The target was a TIGR02391 family protein from Pseudomonas: MIFGYIDLAVRFFDSPDLAISTAFRRLEDIVRDRIGVYDKSGSNLFKRAFEGDQSVLHWDDLDRGEQTGKSGLFVAVFLAYRNPRAHREMITDPSEAVREFMLINQLYILEALSIPRVNDVSV

The starting design was a minibinder of 64 residues: SRAEEIQAEIDRLFDELIYLIDYGSDDPAGRARKRELLIRLVILVREVALERAREAAEEGAAAQ

A model of the two together, with the target as the first chain:
Amino acid sequence: MIFGYIDLAVRFFDSPDLAISTAFRRLEDIVRDRIGVYDKSGSNLFKRAFEGDQSVLHWDDLDRGEQTGKSGLFVAVFLAYRNPRAHREMITDPSEAVREFMLINQLYILEALSIPRVNDVSV
Amino acid sequence: SRAEEIQAEIDRLFDELIYLIDYGSDDPAGRARKRELLIRLVILVREVALERAREAAEEGAAAQ
Repeated sequence: MIFGYIDLAVRFFDSPDLAISTAFRRLEDIVRDRIGVYDKSGSNLFKRAFEGDQSVLHWDDLDRGEQTGKSGLFVAVFLAYRNPRAHREMITDPSEAVREFMLINQLYILEALSIPRVNDVSV
Repeated sequence: SRAEEIQAEIDRLFDELIYLIDYGSDDPAGRARKRELLIRLVILVREVALERAREAAEEGAAAQ
């Protein structure tokens, strides 16, 4: 049962930059739909999803430093790799593009391993 | 450990993929091999993450 990331891998070498751009857009859509917040994008979306004690999603059994690191990775990867593509046409060397694709894949894995916080109640 | 075995396979496949990108032929077989390697890498990287999570949970339970 293979989902959206595998289809991008199948077609990656036909247009690596398109596959990367699509991967970023899909991840935003996945997270946005998952947390039910449709007025946010980019860094604000991922912060609402993962950052801090009031985040909608988190990772079970991680200490606070690890939670902060994983949540920050989403923001940093988007700033470093997605935002430049939004502002200019890019032709990325294929081996570099593969490394970026695998980095984004790691964000998909982190999203998949995350679970909703139990709850807005601090009981 | 199983996670270490999966990671070693990932490293080997990634090295082969980069080699083929840089030095391999662009014929249909070469393109198919690169595609196969990338698909396998995506799957295995996910599997090793799941295996490491399982091993961490087992270590926590054993430590009580």

The site was a largely hydrophobic surface formed by target helices. Binder helix 1 laid F14, L17, I18 and I21 across target F13, P94, S95, V98 and R99. Binder helix 2 ran from target V10 and F13 toward M102 and I109, with its L38 seated among target A9, F12, F13 and F101. Nothing was measured here; all structures and outcomes came from a predictive model. Each trial made changes to the parent, the best binder so far, which at first was the starting design.

In trial 1, the model estimated that R35I left binding about the same. Isoleucine lay against target V10 as arginine had. Binder R31 gained a salt bridge to target D14 and a hydrogen bond to the backbone of target F13, while binder L17 and L38 lost touch with that phenylalanine and binder I39 with target A9. Gains and losses may have cancelled, and the change was not kept.

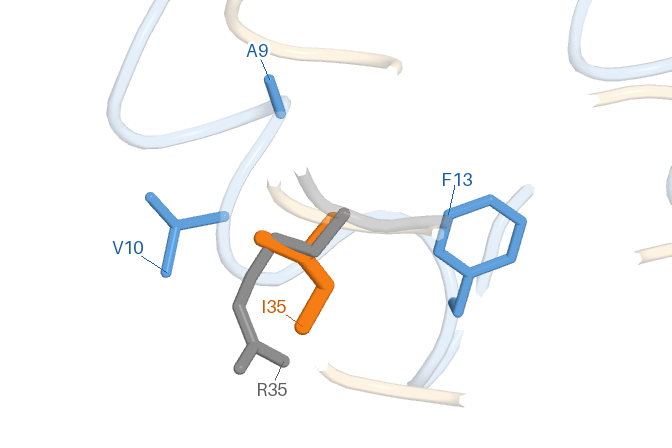
Binder R35I beside target A9, V10 and F13, with the old side chain gray, the new one orange and target residues blue. Each close-up shows one of several predicted models, with close polar atoms joined by dashes; the text follows the consensus of the predictions, so the two can differ.

By the model's reckoning, the F14D+K34H variant of trial 2 was a far weaker binder than the parent. Binder F14 had rested on target R99, and binder K34 on target F13; the variant could not be placed reliably. Both replacements were shorter and may have covered less of the target, but their effects could not be separated.

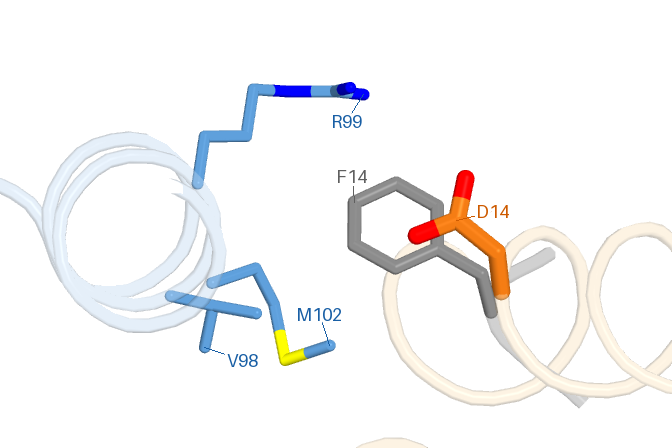
Binder F14D with target V98, R99 and M102.

Under L38M+L41V, in trial 3, predicted binding was essentially unaffected. The flexible methionine kept the partners of binder L38 and also reached target V98 and M102, while valine still met target M102. Nearby contacts shifted both ways: binder V42 gained target A9 and F101, for example, while binder V45 lost M102. The packing seemed rearranged without net benefit, and the parent stood.

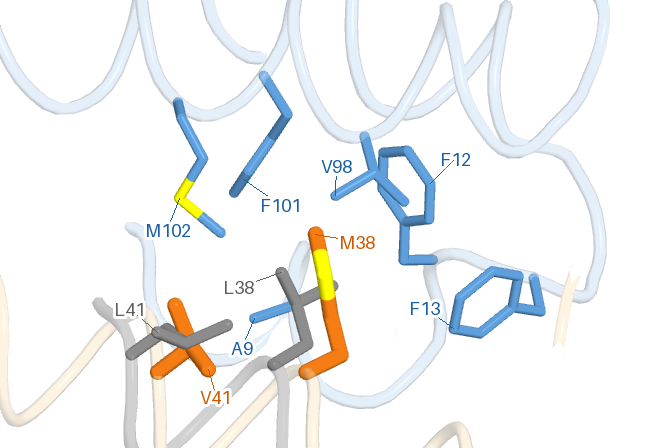
Binder L38M+L41V among target A9, F12, F13, V98, F101 and M102.

Trial 4 put L17A+R46I on the binder: computed binding was sharply down against the parent. Binder L17 had touched target F13 and V98, and binder R46 target I109. No dependable complex emerged for the variant. Alanine plausibly left a hollow in the hydrophobic contact, though the change at 46 may also have contributed.

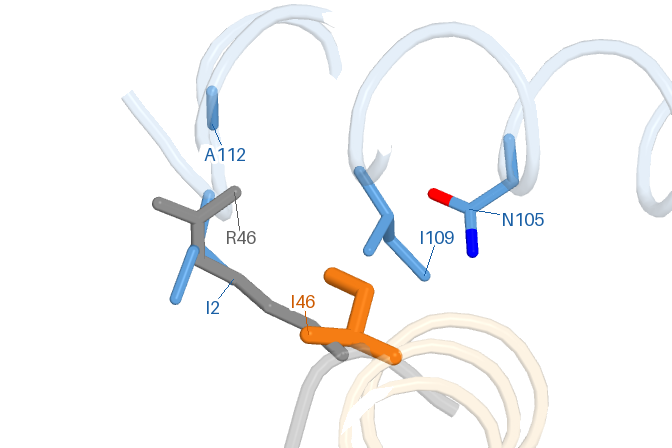
Binder R46I with target I2, N105, I109 and A112.

The predicted effect of F14L+L50V, in trial 5, was that binding got weaker. Leucine at 14 gave up target R99 and only grazed V98, while valine at 50 lost a marginal contact with target L113. Binder V42 and R46 also parted from target M102 and I109, respectively. An aromatic ring offers arginine a broad face that leucine lacks, which may explain part of the loss.

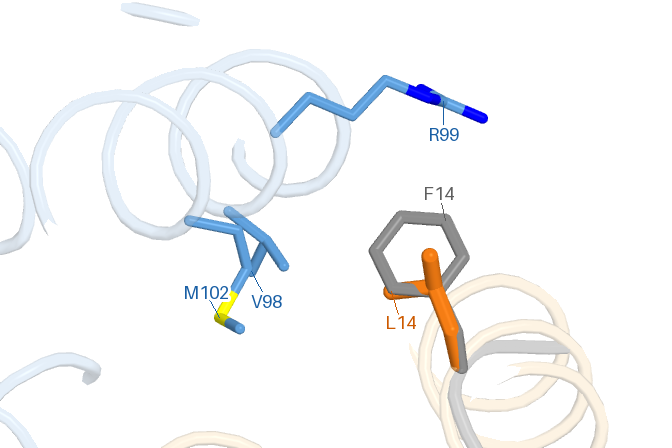
Binder F14L near target V98, R99 and M102.

In trial 6, the model estimated that K34I+A49R greatly diminished binding. In the parent, binder K34 lay on target F13 and binder A49 just brushed target I109; the variant's position was uncertain. Branched isoleucine may have fitted poorly where the slender lysine had been, or arginine may have crowded the space around the small alanine.

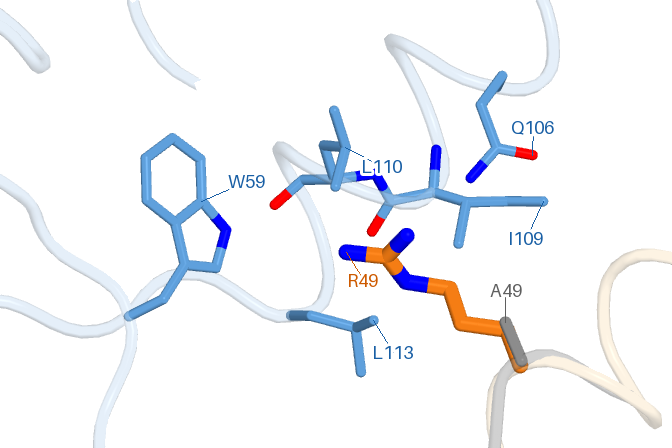
Binder A49R, laid onto the earlier design's pose, with target W59, Q106, I109, L110 and L113.

By the model's reckoning, the D22Y+R35I variant of trial 7 bound more weakly than the parent. Where aspartate had scarcely reached target S95, tyrosine leaned on it and formed a hydrogen bond. Isoleucine stayed on target V10, with much the same surrounding shifts as in trial 1. Because R35I alone had been neutral, suspicion fell on D22Y or the combination, although the new contacts did not explain the decline.

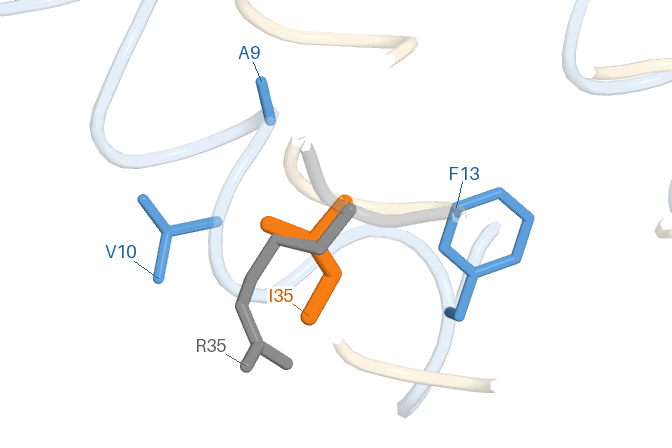
Binder R35I with target A9, V10 and F13.

Under V42Q, in trial 8, modelled binding to the target was worse. Valine had sat against target Y5 and M102; glutamine met I6 and N105 instead, and binder L41 also lost target M102. A polar amide is costly to bury without a hydrogen bond in return, so it probably suited this spot less well than a compact hydrocarbon.

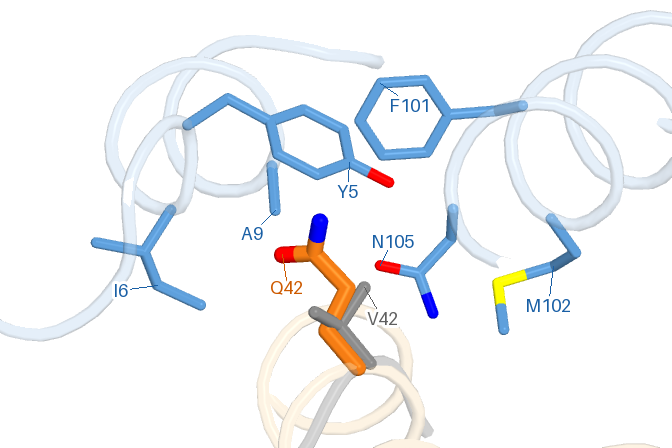
Binder V42Q among target Y5, I6, A9, F101, M102 and N105.

Trial 9 placed I39Y on the binder: predicted binding was down against the parent. Tyrosine kept target V10 but exchanged A9 for I6. Binder L41 and V42 both lost target M102, and binder F14 lost target R99. Losses on both binder helices suggested that the bulky ring had shifted the way the binder sat.

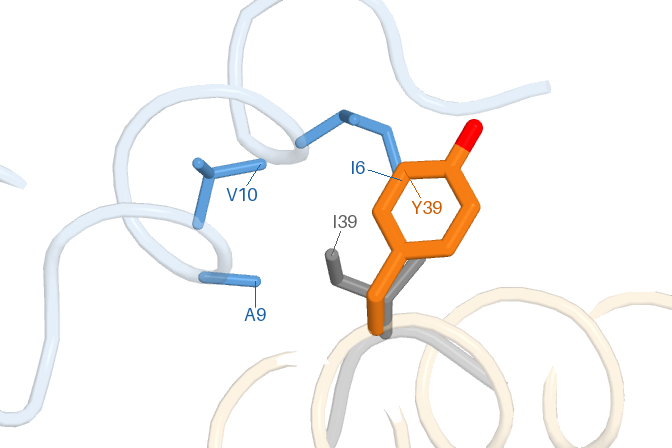
Binder I39Y beside target I6, A9 and V10.

The expected effect of K34E, in trial 10, was that binding got neither stronger nor weaker. Glutamate lay on target F13 as lysine had, suggesting that this contact depended more on the side chain's methylene groups than on its charge. Elsewhere, binder D22 came near the like-charged target D93. The parent was retained.

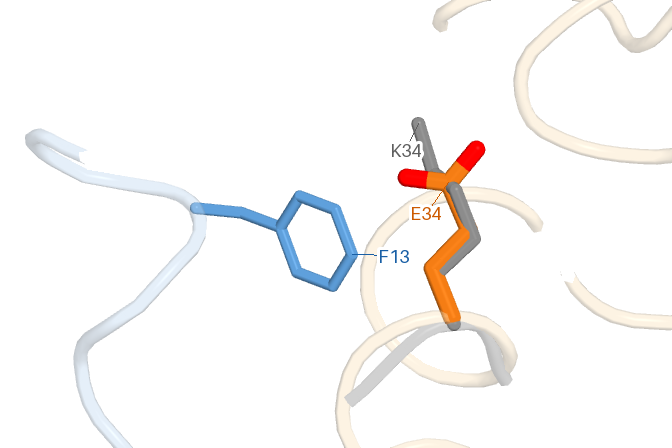
Binder K34E and target F13.

In trial 11, the model estimated that R46K+E47A boosted binding. Lysine preserved the contact with target I109, position 47 had no lasting target contact before or after, and binder L41 loosened from target M102. The contacts thus did not explain the gain. Alanine favors helices and might have steadied helix 2, but neither change was tested alone. This variant became the parent.

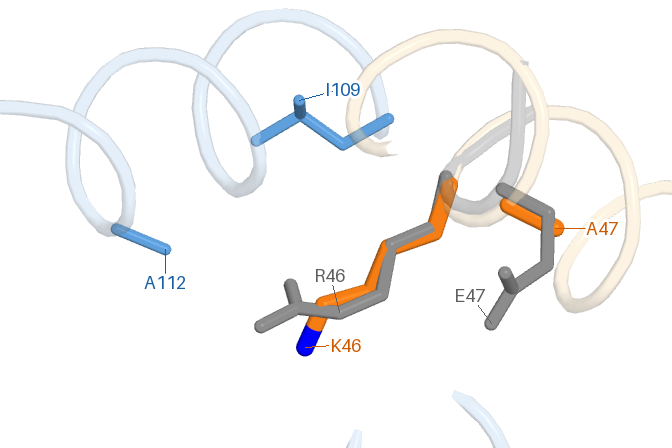
Binder R46K+E47A with target I109 and A112.

By the model's reckoning, the R35E+L38M variant of trial 12 was a much weaker binder than the new parent. Binder R35 had touched target V10 and hydrogen-bonded to its backbone, while binder L38 lay among target A9, F12, F13 and F101. The variant had no trustworthy placement. Methionine had been tolerated in trial 3, on the earlier parent, so glutamate was the likelier cause, perhaps through repulsion from target D14.

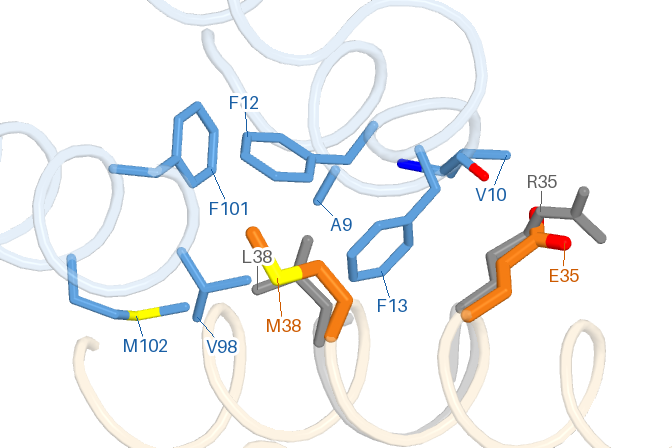
Binder R35E+L38M with target A9, V10, F12, F13, V98, F101 and M102.

Under L38F+L41P+A49V, in trial 13, computed binding was far worse. The changes replaced the well-enclosed binder L38 and two residues that only skimmed target M102 and I109, and the model could not settle on a complex. Proline lacks the backbone hydrogen needed within a helix and may have bent helix 2; crowding by phenylalanine or valine was also possible.

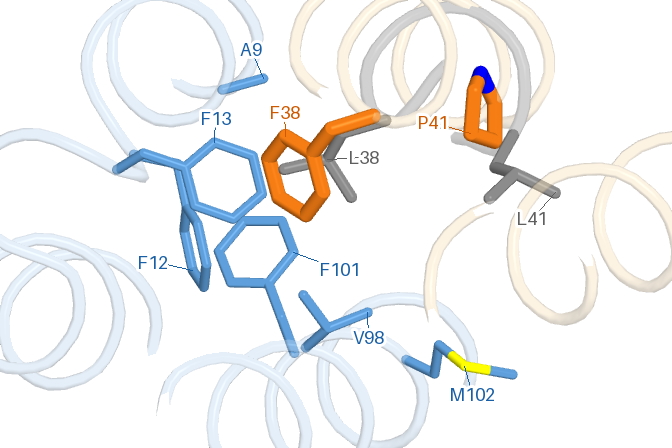
Binder L38F+L41P with target A9, F12, F13, V98, F101 and M102.

Trial 14 put K34F+K46E on the binder: modelled binding fell steeply against the parent. The lysines had rested on target F13 and I109, respectively, and no reliable arrangement was found without them. Any attraction between the new ring and target F13 apparently did not suffice. Bulk at 34, reversed charge at 46 or both could have been responsible.

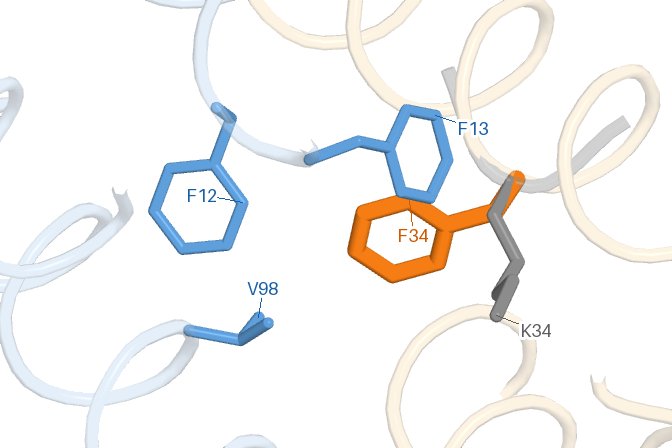
Binder K34F near target F12, F13 and V98.

The predicted effect of I18M+K34R+I39V, in trial 15, was that binding got stronger. In the parent, binder I18 touched target S95 and R99; the longer methionine kept both and added V98. Arginine stayed on target F13, whose ring can suit a flat guanidinium group, and valine retained target A9 and V10. The added reach at 18 was one plausible cause, but no change was isolated. All three were carried forward.

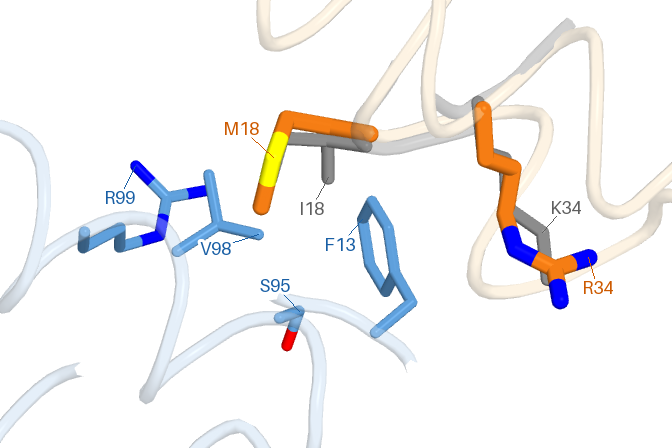
Binder I18M+K34R with target F13, S95, V98 and R99.

In trial 16, the model estimated that V45E improved binding. Glutamate maintained valine's contact with target M102 and added a hydrogen bond to target Q106, while binder V42 gained target N105. The site appeared to reward a side chain whose nonpolar stem covered methionine and whose carboxylate reached a donor beyond it. This variant became the parent.

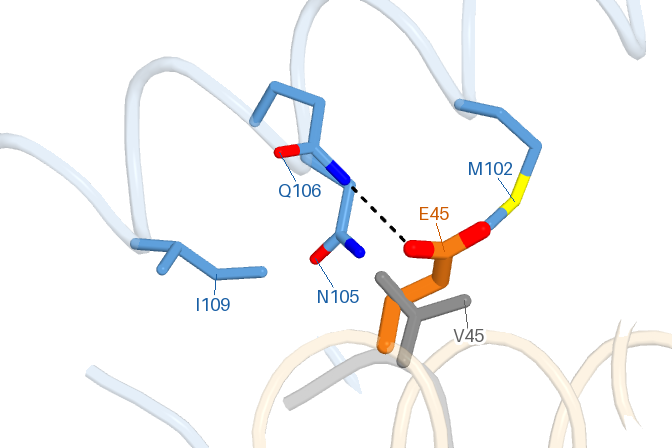
Binder V45E beside target M102, N105, Q106 and I109.

By the model's reckoning, the F14A+V42F variant of trial 17 bound far more weakly than the parent. Phenylalanine at 42 kept target Y5 and N105 and added A9, F101 and M102. However, alanine at 14 lost target R99, and binder M18 slipped off target V98. Either the richer packing on helix 2 failed to repay the losses on helix 1, or the large ring was itself a poor fit. Neither change was kept.

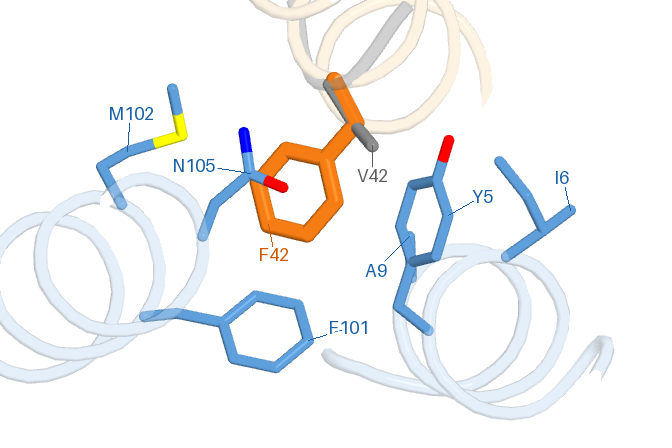
Binder V42F among target Y5, I6, A9, F101, M102 and N105.

The best design was that of trial 16, which carried I18M+K34R+I39V+V45E+R46K+E47A. Its interface was modelled with confidence, and it was predicted to bind far better than the starting design.

Its sequence was: SRAEEIQAEIDRLFDELMYLIDYGSDDPAGRARRRELLVRLVILEKAVALERAREAAEEGAAAQ

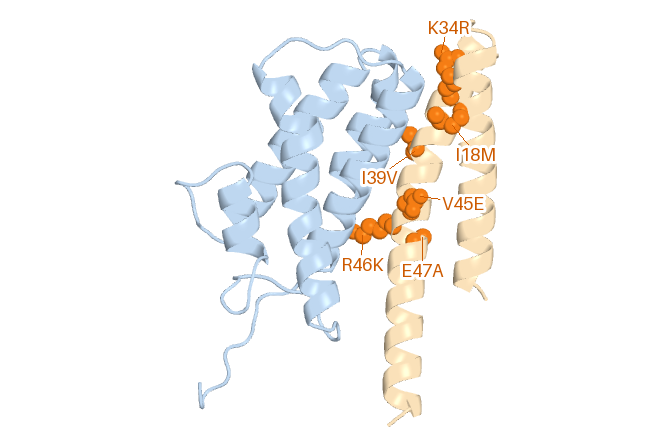
The whole final complex, with the target pale blue, the binder pale orange and side chains that differ from the start as orange spheres.

Taken together, the predictions favored two intact binder helices presenting a hydrophobic center bordered by long polar side chains. On helix 1, aromatic F14 covered target R99, L17 and I21 met target F13, and flexible M18 spanned target S95, V98 and R99. On helix 2, L38 occupied the cluster of target A9, F12, F13 and F101, where methionine was tolerated in one pairing. Compact aliphatic residues suited binder position 39, against target A9 and V10, and position 42, against target Y5 and N105, while binder I43 met target I6.

At the borders, the predictions favored a long, flexible side chain at binder position 34 over target F13, arginine or isoleucine at 35 over target V10, and lysine at 46 over target I109, accompanied by alanine at 47. The only gain traceable to a single change came from glutamate at binder position 45, within reach of target Q106.

The predictions disfavored tyrosine at binder position 39 and glutamine at 42. They also went against every combination that shrank binder F14 or L17, put a ring or isoleucine at 34, introduced glutamate at 35 or 46, or placed proline in helix 2, although those changes were never tested alone. New contacts were no guarantee of better predicted binding, particularly when established ones were lost along the way.